# Shaping a Minibinder Against a Thioredoxin Family Protein

The target is a thioredoxin family protein from Caldilineaceae, and the binder is a minibinder of 67 residues.

Target: MSHKRPVPDGQLVRALDRSTSLPQHRVAIYVSDHCTICAYAHEIADLIRERFPDVELRVIDLSDPGETVPESVFATPTYLLNGQVWSLGNPSPQQVIDTLSKLE
Starting binder: SSSKSISKEELKRRTREFLEKNYPELSEEEIEEILDKVARHYDQIDPEEFLERLYKGEIQIIPPESG

Predicted structure:
């Protein structure tokens, strides 16, 4: 007698089509110990963490040994968005919101 | 939007002027290195805003490693 065994195709491992690519936007903020205006950059970093949690954010302190400075970074603070210079110097909170909201 | 009011060449000229005045320890080669980086990013930045921030001290230049 034939027995019907369901093939255990236990899952289609194909992900649902809700975005299999996570948000790929990255912000890098370059700061330094000798950069007195860089204190505000940490406030901007906090804003990004709060309002845009899907953005990957890194704060890189050039005073740390072993940090590699990208060719595109020649001043502090410098903000890169997806590897491209986004701001030289601190942006305002509104500029941050305007720029990052466009990515959604 | 914004058409840029400052050309790439004018940006380099005014940035050089700033570097010569405020970073007198930089060699000509170091200055050219910085200017090349500024010029390569001309399309990604607002040159008037950059210069304004630079002159106000809101941006600090990273000197290249001295040899």
């Amino acid at each position: 007698m034939s027995h019907k065994r369901p093939v255990p195709d236990g899952q289609l491992v194909r992900a649902l089509d809700r975005s299999t690519s996570l948000p790929q936007h990255r912000v890098a903020i370059y700061v330094s110990d000798h950069c007195t205006i860089c204190a505000y950059a940490h406030e901007i970093a906090d804003l990004i963490r709060e309002r845009f949690p899907d953005v990957e954010l890194r704060v890189i302190d050039l005073s740390d040994p072993g940090e590699t400075v990208p060719e595109s970074v020649f001043a502090t603070p410098t903000y890169l968005l997806n590897g491209q210079v986004w701001s030289l110097g601190n942006p305002s909170p509104q500029q941050v919101i305007d720029t990052l909201s466009k990515l959604e | 939007s914004s058409s840029k009011s400052i050309s790439k060449e004018e940006l380099k000229r005014r940035t050089r002027e700033f570097l010569e005045k405020n970073y007198p320890e930089l060699s000509e080669e170091e200055i050219e290195e910085i200017l090349d980086k500024v010029a390569r990013h001309y399309d990604q930045i607002d040159p008037e805003e950059f210069l304004e921030r630079l002159y106000k001290g809101e941006i600090q230049i990273i000197p290249p490693e001295s040899g």

Nothing described here was made or tested in a laboratory: the structures are computed, and so is every effect on binding.

## The site and the starting contacts

The target offers a mostly greasy surface. Its loop residues F74, A75 and T76 lie beside C35, while L88 and G89 form a second patch, edged by polar groups on S87, N90 and Q95. The acidic E71 sits at one side.

In the starting design, binder helix 2 brings K37, V38, R40 and H41 to the area around E71, S72, F74 and V85. Helix 3 brings F50 to F74 and L88, and R53 to S87, L88, G89 and N90. The C-terminal loop lays I59, Q60 and I62 along the target, with backbone hydrogen bonds from Q60 to T76 and from I62 to F74.

Each round below changes the template, meaning the best design so far.

## The C-terminal loop

Round 1 makes E58D/Q60I. Computed binding goes up, and the pair becomes the template. Binder residue 58 only grazes target I37, T76, P77 and G89, before and after. At 60, the glutamine's hydrogen bond to the backbone of H34 disappears, while contact with C35 and the backbone pairing with T76 remain. Isoleucine probably suits the greasy side of this spot, though the two mutations are not separated.

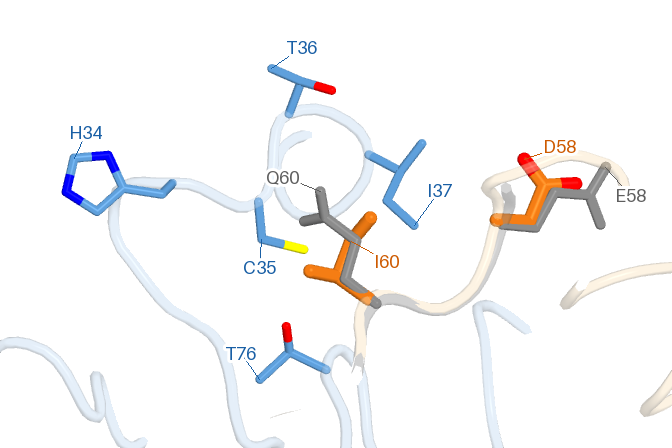
Close-up of Q60I and E58D, with the old side chains in gray, the new ones in orange and target residues H34, C35, T36, I37 and T76 in blue. The close-ups each come from a single predicted structure, whose polar contacts are dashed; the text follows the consensus of the predictions, so the two can differ.

Round 2 tries L51V/I61P. Together they are expected to hurt badly, and the template stays. L51, in helix 3, has no steady target contact in either form. I61 rests against F74, but P61 only brushes F74 and A75. The smaller, stiffer proline may fill this spot less well; L51V could also contribute.

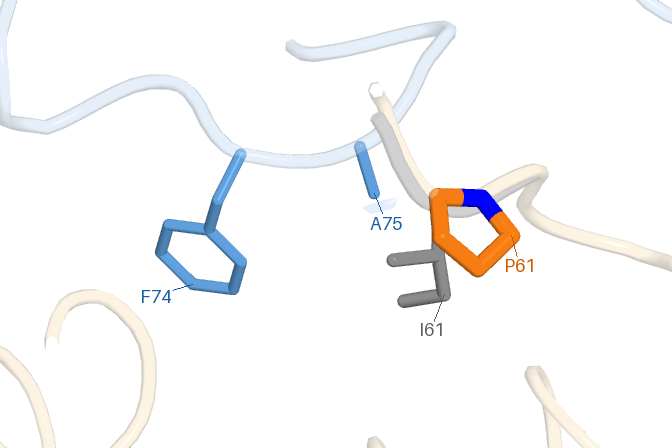
Close-up of I61P, with target residues F74 and A75.

## Helix 2 and the start of helix 3

Round 3 makes K37R/E49K. The result is a large predicted loss, so neither mutation is kept. K37 hydrogen-bonds to the backbone of E71 and lies against E71 and F74; R37 keeps only a light touch on F74. Both side chains are positive, so charge alone does not seem to be what matters at 37. Residue 49 stays at the margin of Q95, and its share of the loss is unknown.

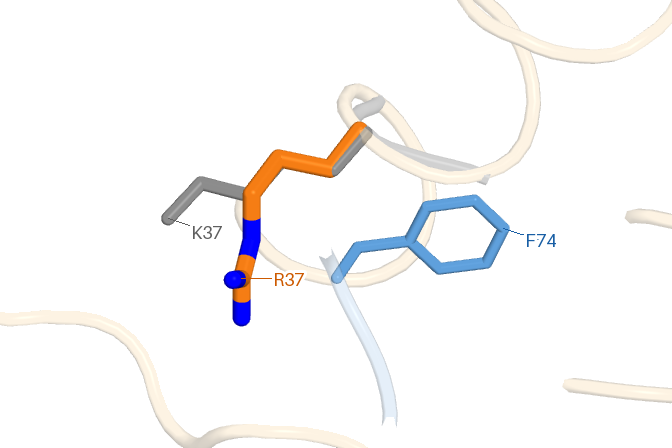
Close-up of K37R, with the old binder laid onto the new pose and target residue F74.

Round 4 changes one residue, Q44Y, near the end of helix 2. It is predicted to be advantageous and joins the template. Q44 merely skims Q84 and V85, whereas Y44 settles against Q84. The larger aromatic side chain likely covers more of the target here.

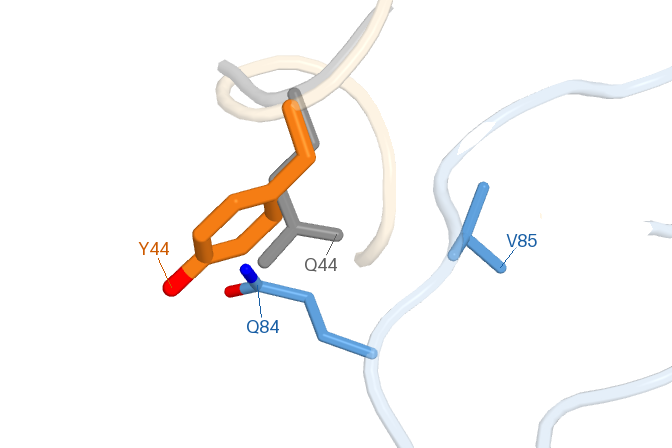
Close-up of Q44Y, with target residues Q84 and V85.

## Binder R53 and its neighbors

Round 5 combines R53L/I62T. Computed binding goes down steeply, and the template is unchanged. R53 hydrogen-bonds to S87, Q95 and the backbone of L88 and N90, and it also covers G89. L53 keeps only a faint contact with L88. T62 still reaches F74 and A75 and even adds a hydrogen bond to the backbone of F74. The lost polar contacts at 53 are a plausible cause, but the pair cannot settle it.

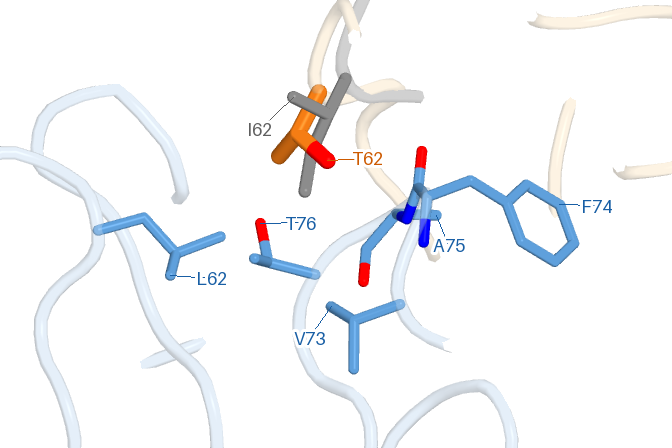
Close-up of I62T, with target residues L62, V73, F74, A75 and T76.

Round 6 tests R53Y alone. It is predicted to be strongly damaging and is dropped. Y53 loses all the arginine's hydrogen bonds and only grazes L88. An aromatic ring apparently cannot stand in for a long, charged side chain with several polar partners.

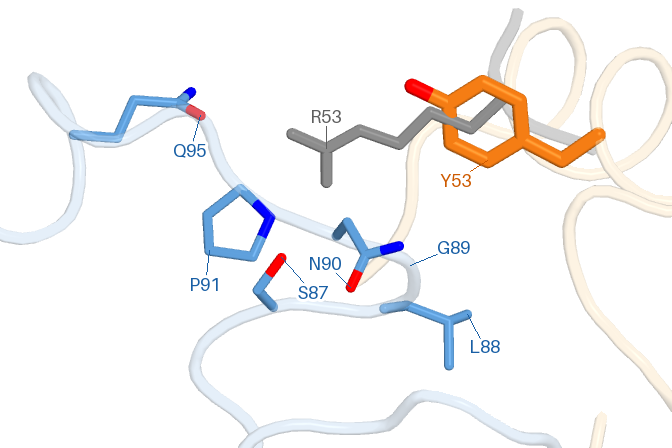
Close-up of R53Y, with target residues S87, L88, G89, N90, P91 and Q95.

## Binder residues 44, 58 and 60

Round 7 makes Y44E/I60Q. These mutations are expected to hurt a great deal, and Y44 and I60 remain. E44 gives up the tyrosine's hold on Q84 for a glancing contact. Q60 gains hydrogen bonds to the backbone of H34 and C35 and keeps its pairing with T76, so extra polar contacts at 60 do not rescue the design. Which mutation costs more is unclear.

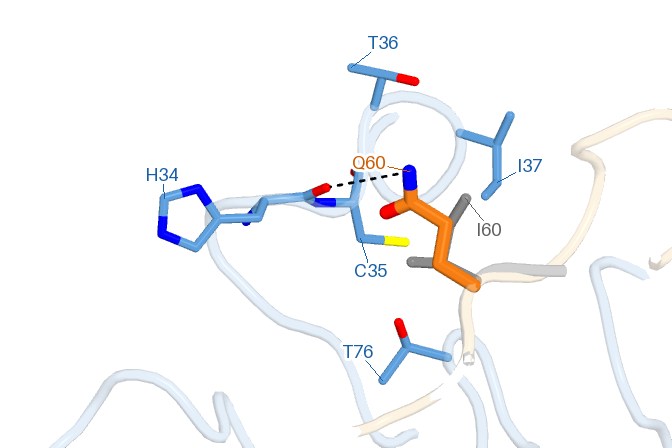
Close-up of I60Q, with target residues H34, C35, T36, I37 and T76.

Round 8 pairs D58L/I60V. A large predicted loss follows, leaving the template as it was. L58 makes firmer contact with target I37 than D58 does, and V60 keeps both the C35 contact and the T76 pairing. Elsewhere, E49 and R53 lose their hydrogen bonds to Q95. The local contacts do not explain the size of the drop.

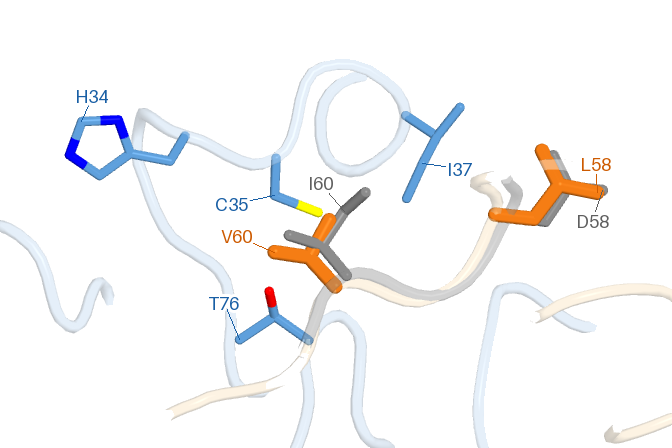
Close-up of I60V and D58L, with target residues H34, C35, I37 and T76.

Round 9 brings in E49R/D58Q. Computed binding goes down, and both mutations are set aside. E49 hydrogen-bonds to Q95, a contact that R49 reduces to a brush; R53 loses its bond to Q95 too. Q58 has the same light contacts as D58. The weakened hold on Q95 may matter, but the two changes are not separated.

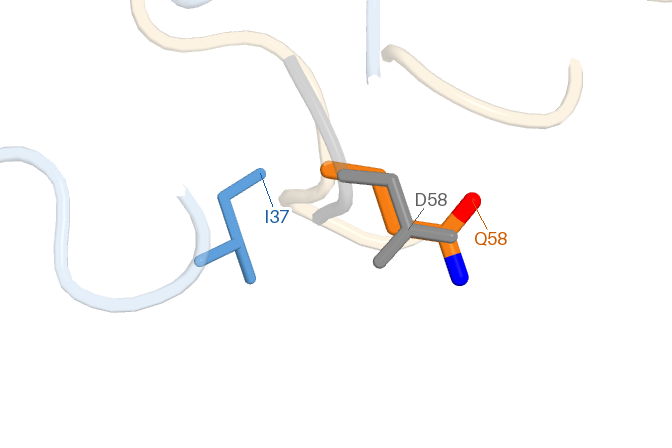
Close-up of D58Q, with target residue I37.

## Single changes along the interface

Round 10 returns to helix 2 with K37N. Even alone, it is expected to hurt severely, so lysine stays. N37 still rests against F74 but loses the hydrogen bond to the backbone of E71. Asparagine is shorter and uncharged, which probably leaves it less able to serve beside acidic E71.

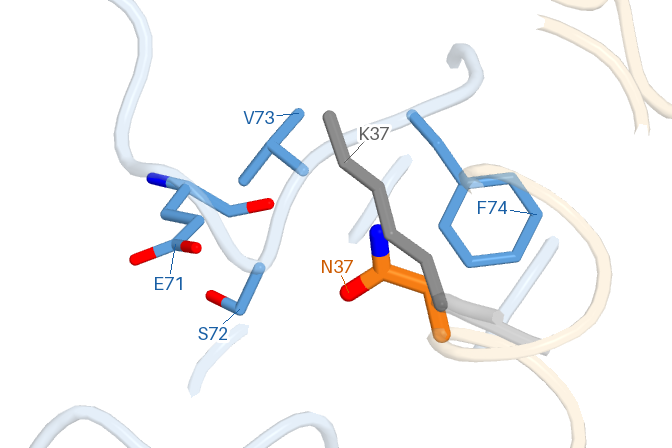
Close-up of K37N, with target residues E71, S72, V73 and F74.

Round 11 tests I60W. It is a large predicted loss, and isoleucine is retained. W60 touches H34 as well as C35 and keeps the backbone pairing with T76, so it has more contact, not less. Tryptophan's bulk may simply be too much for this spot.

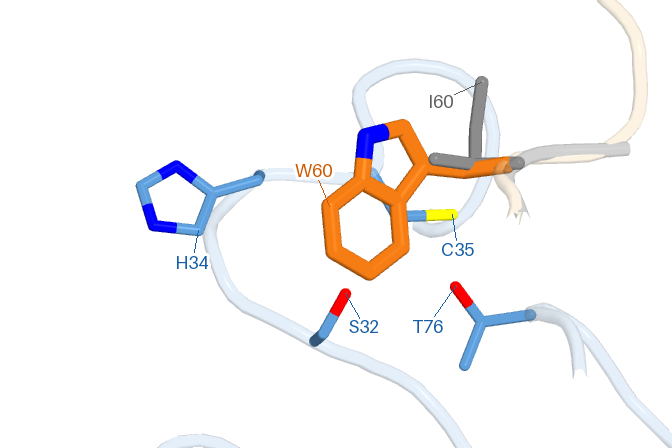
Close-up of I60W, with target residues S32, H34, C35 and T76.

Round 12 tries H41W. This one is predicted to be very damaging, and H41 stays. W41 keeps the hydrogen bond to the backbone of S72 and the contacts with S72, F74 and V85, and adds Q84. R53, however, loses its bond to Q95. Excess size is again a possible reason, though the contacts do not prove it.

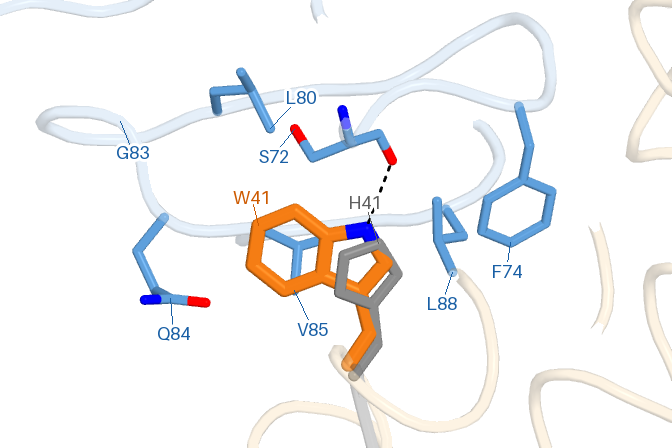
Close-up of H41W, with target residues S72, F74, L80, G83, Q84, V85 and L88.

Round 13 makes D58K. A predicted loss results, and aspartate is kept. K58 grazes the same four target residues, I37, T76, P77 and G89, so the contacts offer no explanation. The reversal of charge could play a part.

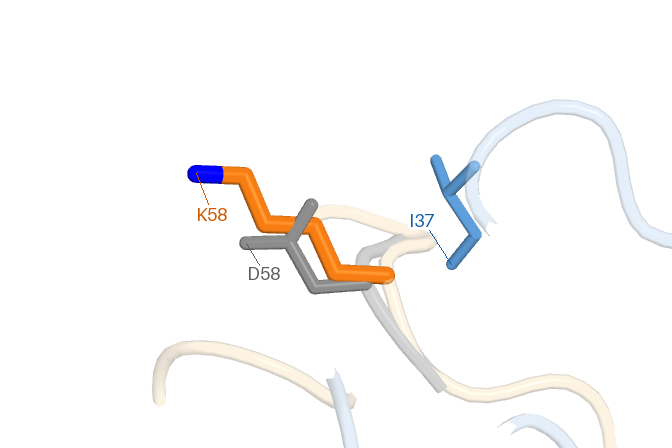
Close-up of D58K, with target residue I37.

## The greasy core and its rim

Round 14 combines F50R/I60R. Computed binding goes down heavily, and neither arginine is carried forward. R50 still meets F74 but loses L88. R60 reaches H34, including its backbone, and keeps C35 and the T76 pairing. Placing two positive charges at greasy positions is a likely problem, with the blame undivided.

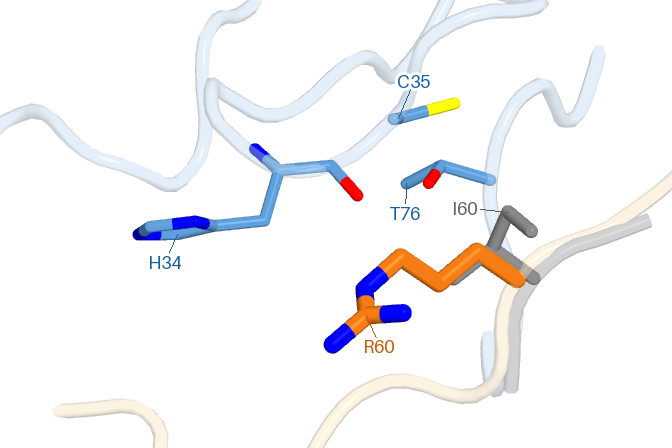
Close-up of I60R, with target residues H34, C35 and T76.

Round 15 makes I34V/K37N. Together they are expected to hurt, and the template holds. V34 only skims F74, where I34 sits firmly, and N37 again lacks the bond to the backbone of E71. The smaller valine probably covers F74 less well. The contacts do not show why this drop is milder than that of K37N alone.

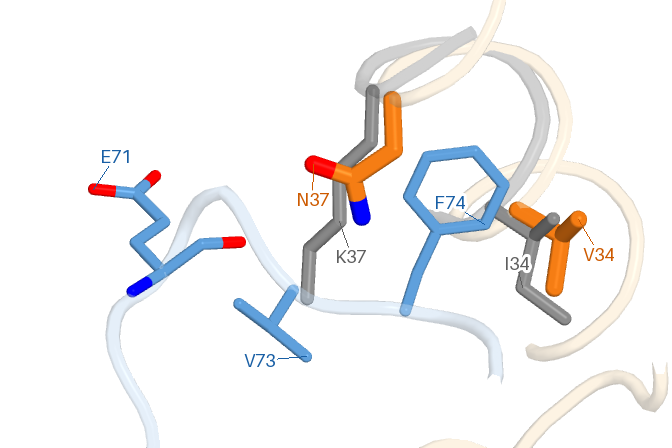
Close-up of K37N and I34V, with target residues E71, V73 and F74.

Round 16 tests R53D. It is a large predicted loss, and R53 stays. D53 has no steady target contact, and every arginine hydrogen bond is gone. Aspartate is shorter and carries the opposite charge, so it probably cannot replace this reach.

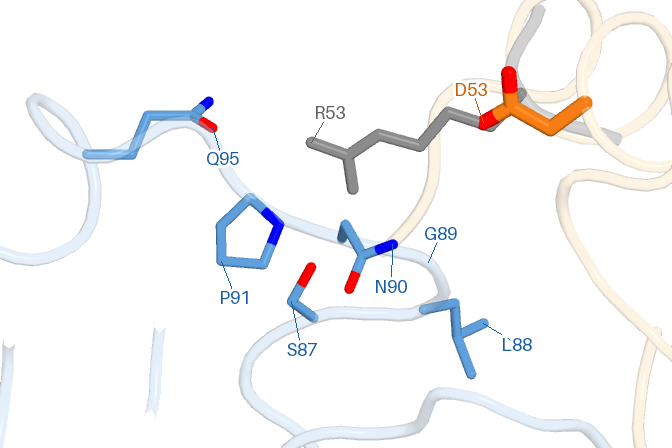
Close-up of R53D, with target residues S87, L88, G89, N90, P91 and Q95.

## The finished design

The best design is the template from round 4, which carries E58D, Q60I and Q44Y. Its predicted gain over the starting binder is large, and its modelled interface is confident.

Final binder: SSSKSISKEELKRRTREFLEKNYPELSEEEIEEILDKVARHYDYIDPEEFLERLYKGDIIIIPPESG

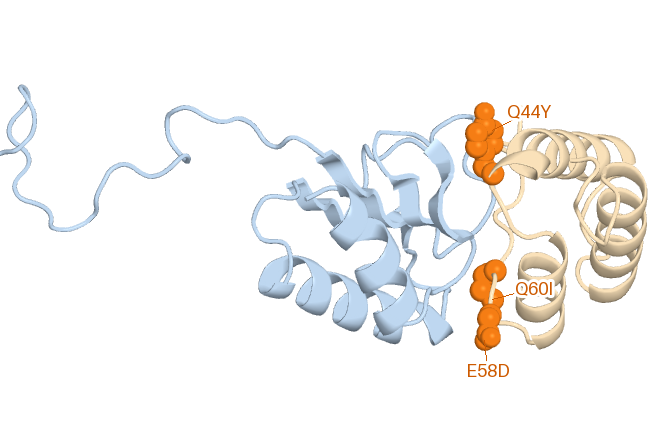
The whole final complex, with the target in pale blue, the binder in pale orange and the side chains that differ from the start as orange spheres.

## What this target wants from a binder

The predictions favor a long, positively charged arginine at 53, bonded to S87, Q95 and the backbone of L88 and N90. Tyrosine and aspartate each fail there alone, and leucine fails alongside I62T. Lysine is favored at 37, where it reaches the backbone of E71; asparagine alone is predicted to be damaging, and arginine does poorly alongside E49K.

Around F74, greasy side chains at 34, 50, 61 and 62 look useful, though their replacements were only tried in pairs. Isoleucine is the best choice seen at 60. Tryptophan there is expected to hurt by itself, while glutamine, valine and arginine lose in combinations. Histidine at 41 is preferred to tryptophan, and tyrosine at 44 to glutamine.

At 58, aspartate is the safest choice, since lysine alone lowers computed binding, but its faint contacts do not say why. Glutamate at 49 is best left in place, with less certainty. Above all, avoid giving up R53's polar contacts, and do not assume that a bigger side chain or an extra contact means better binding: W60 and W41 both gain contact and are still predicted to lose.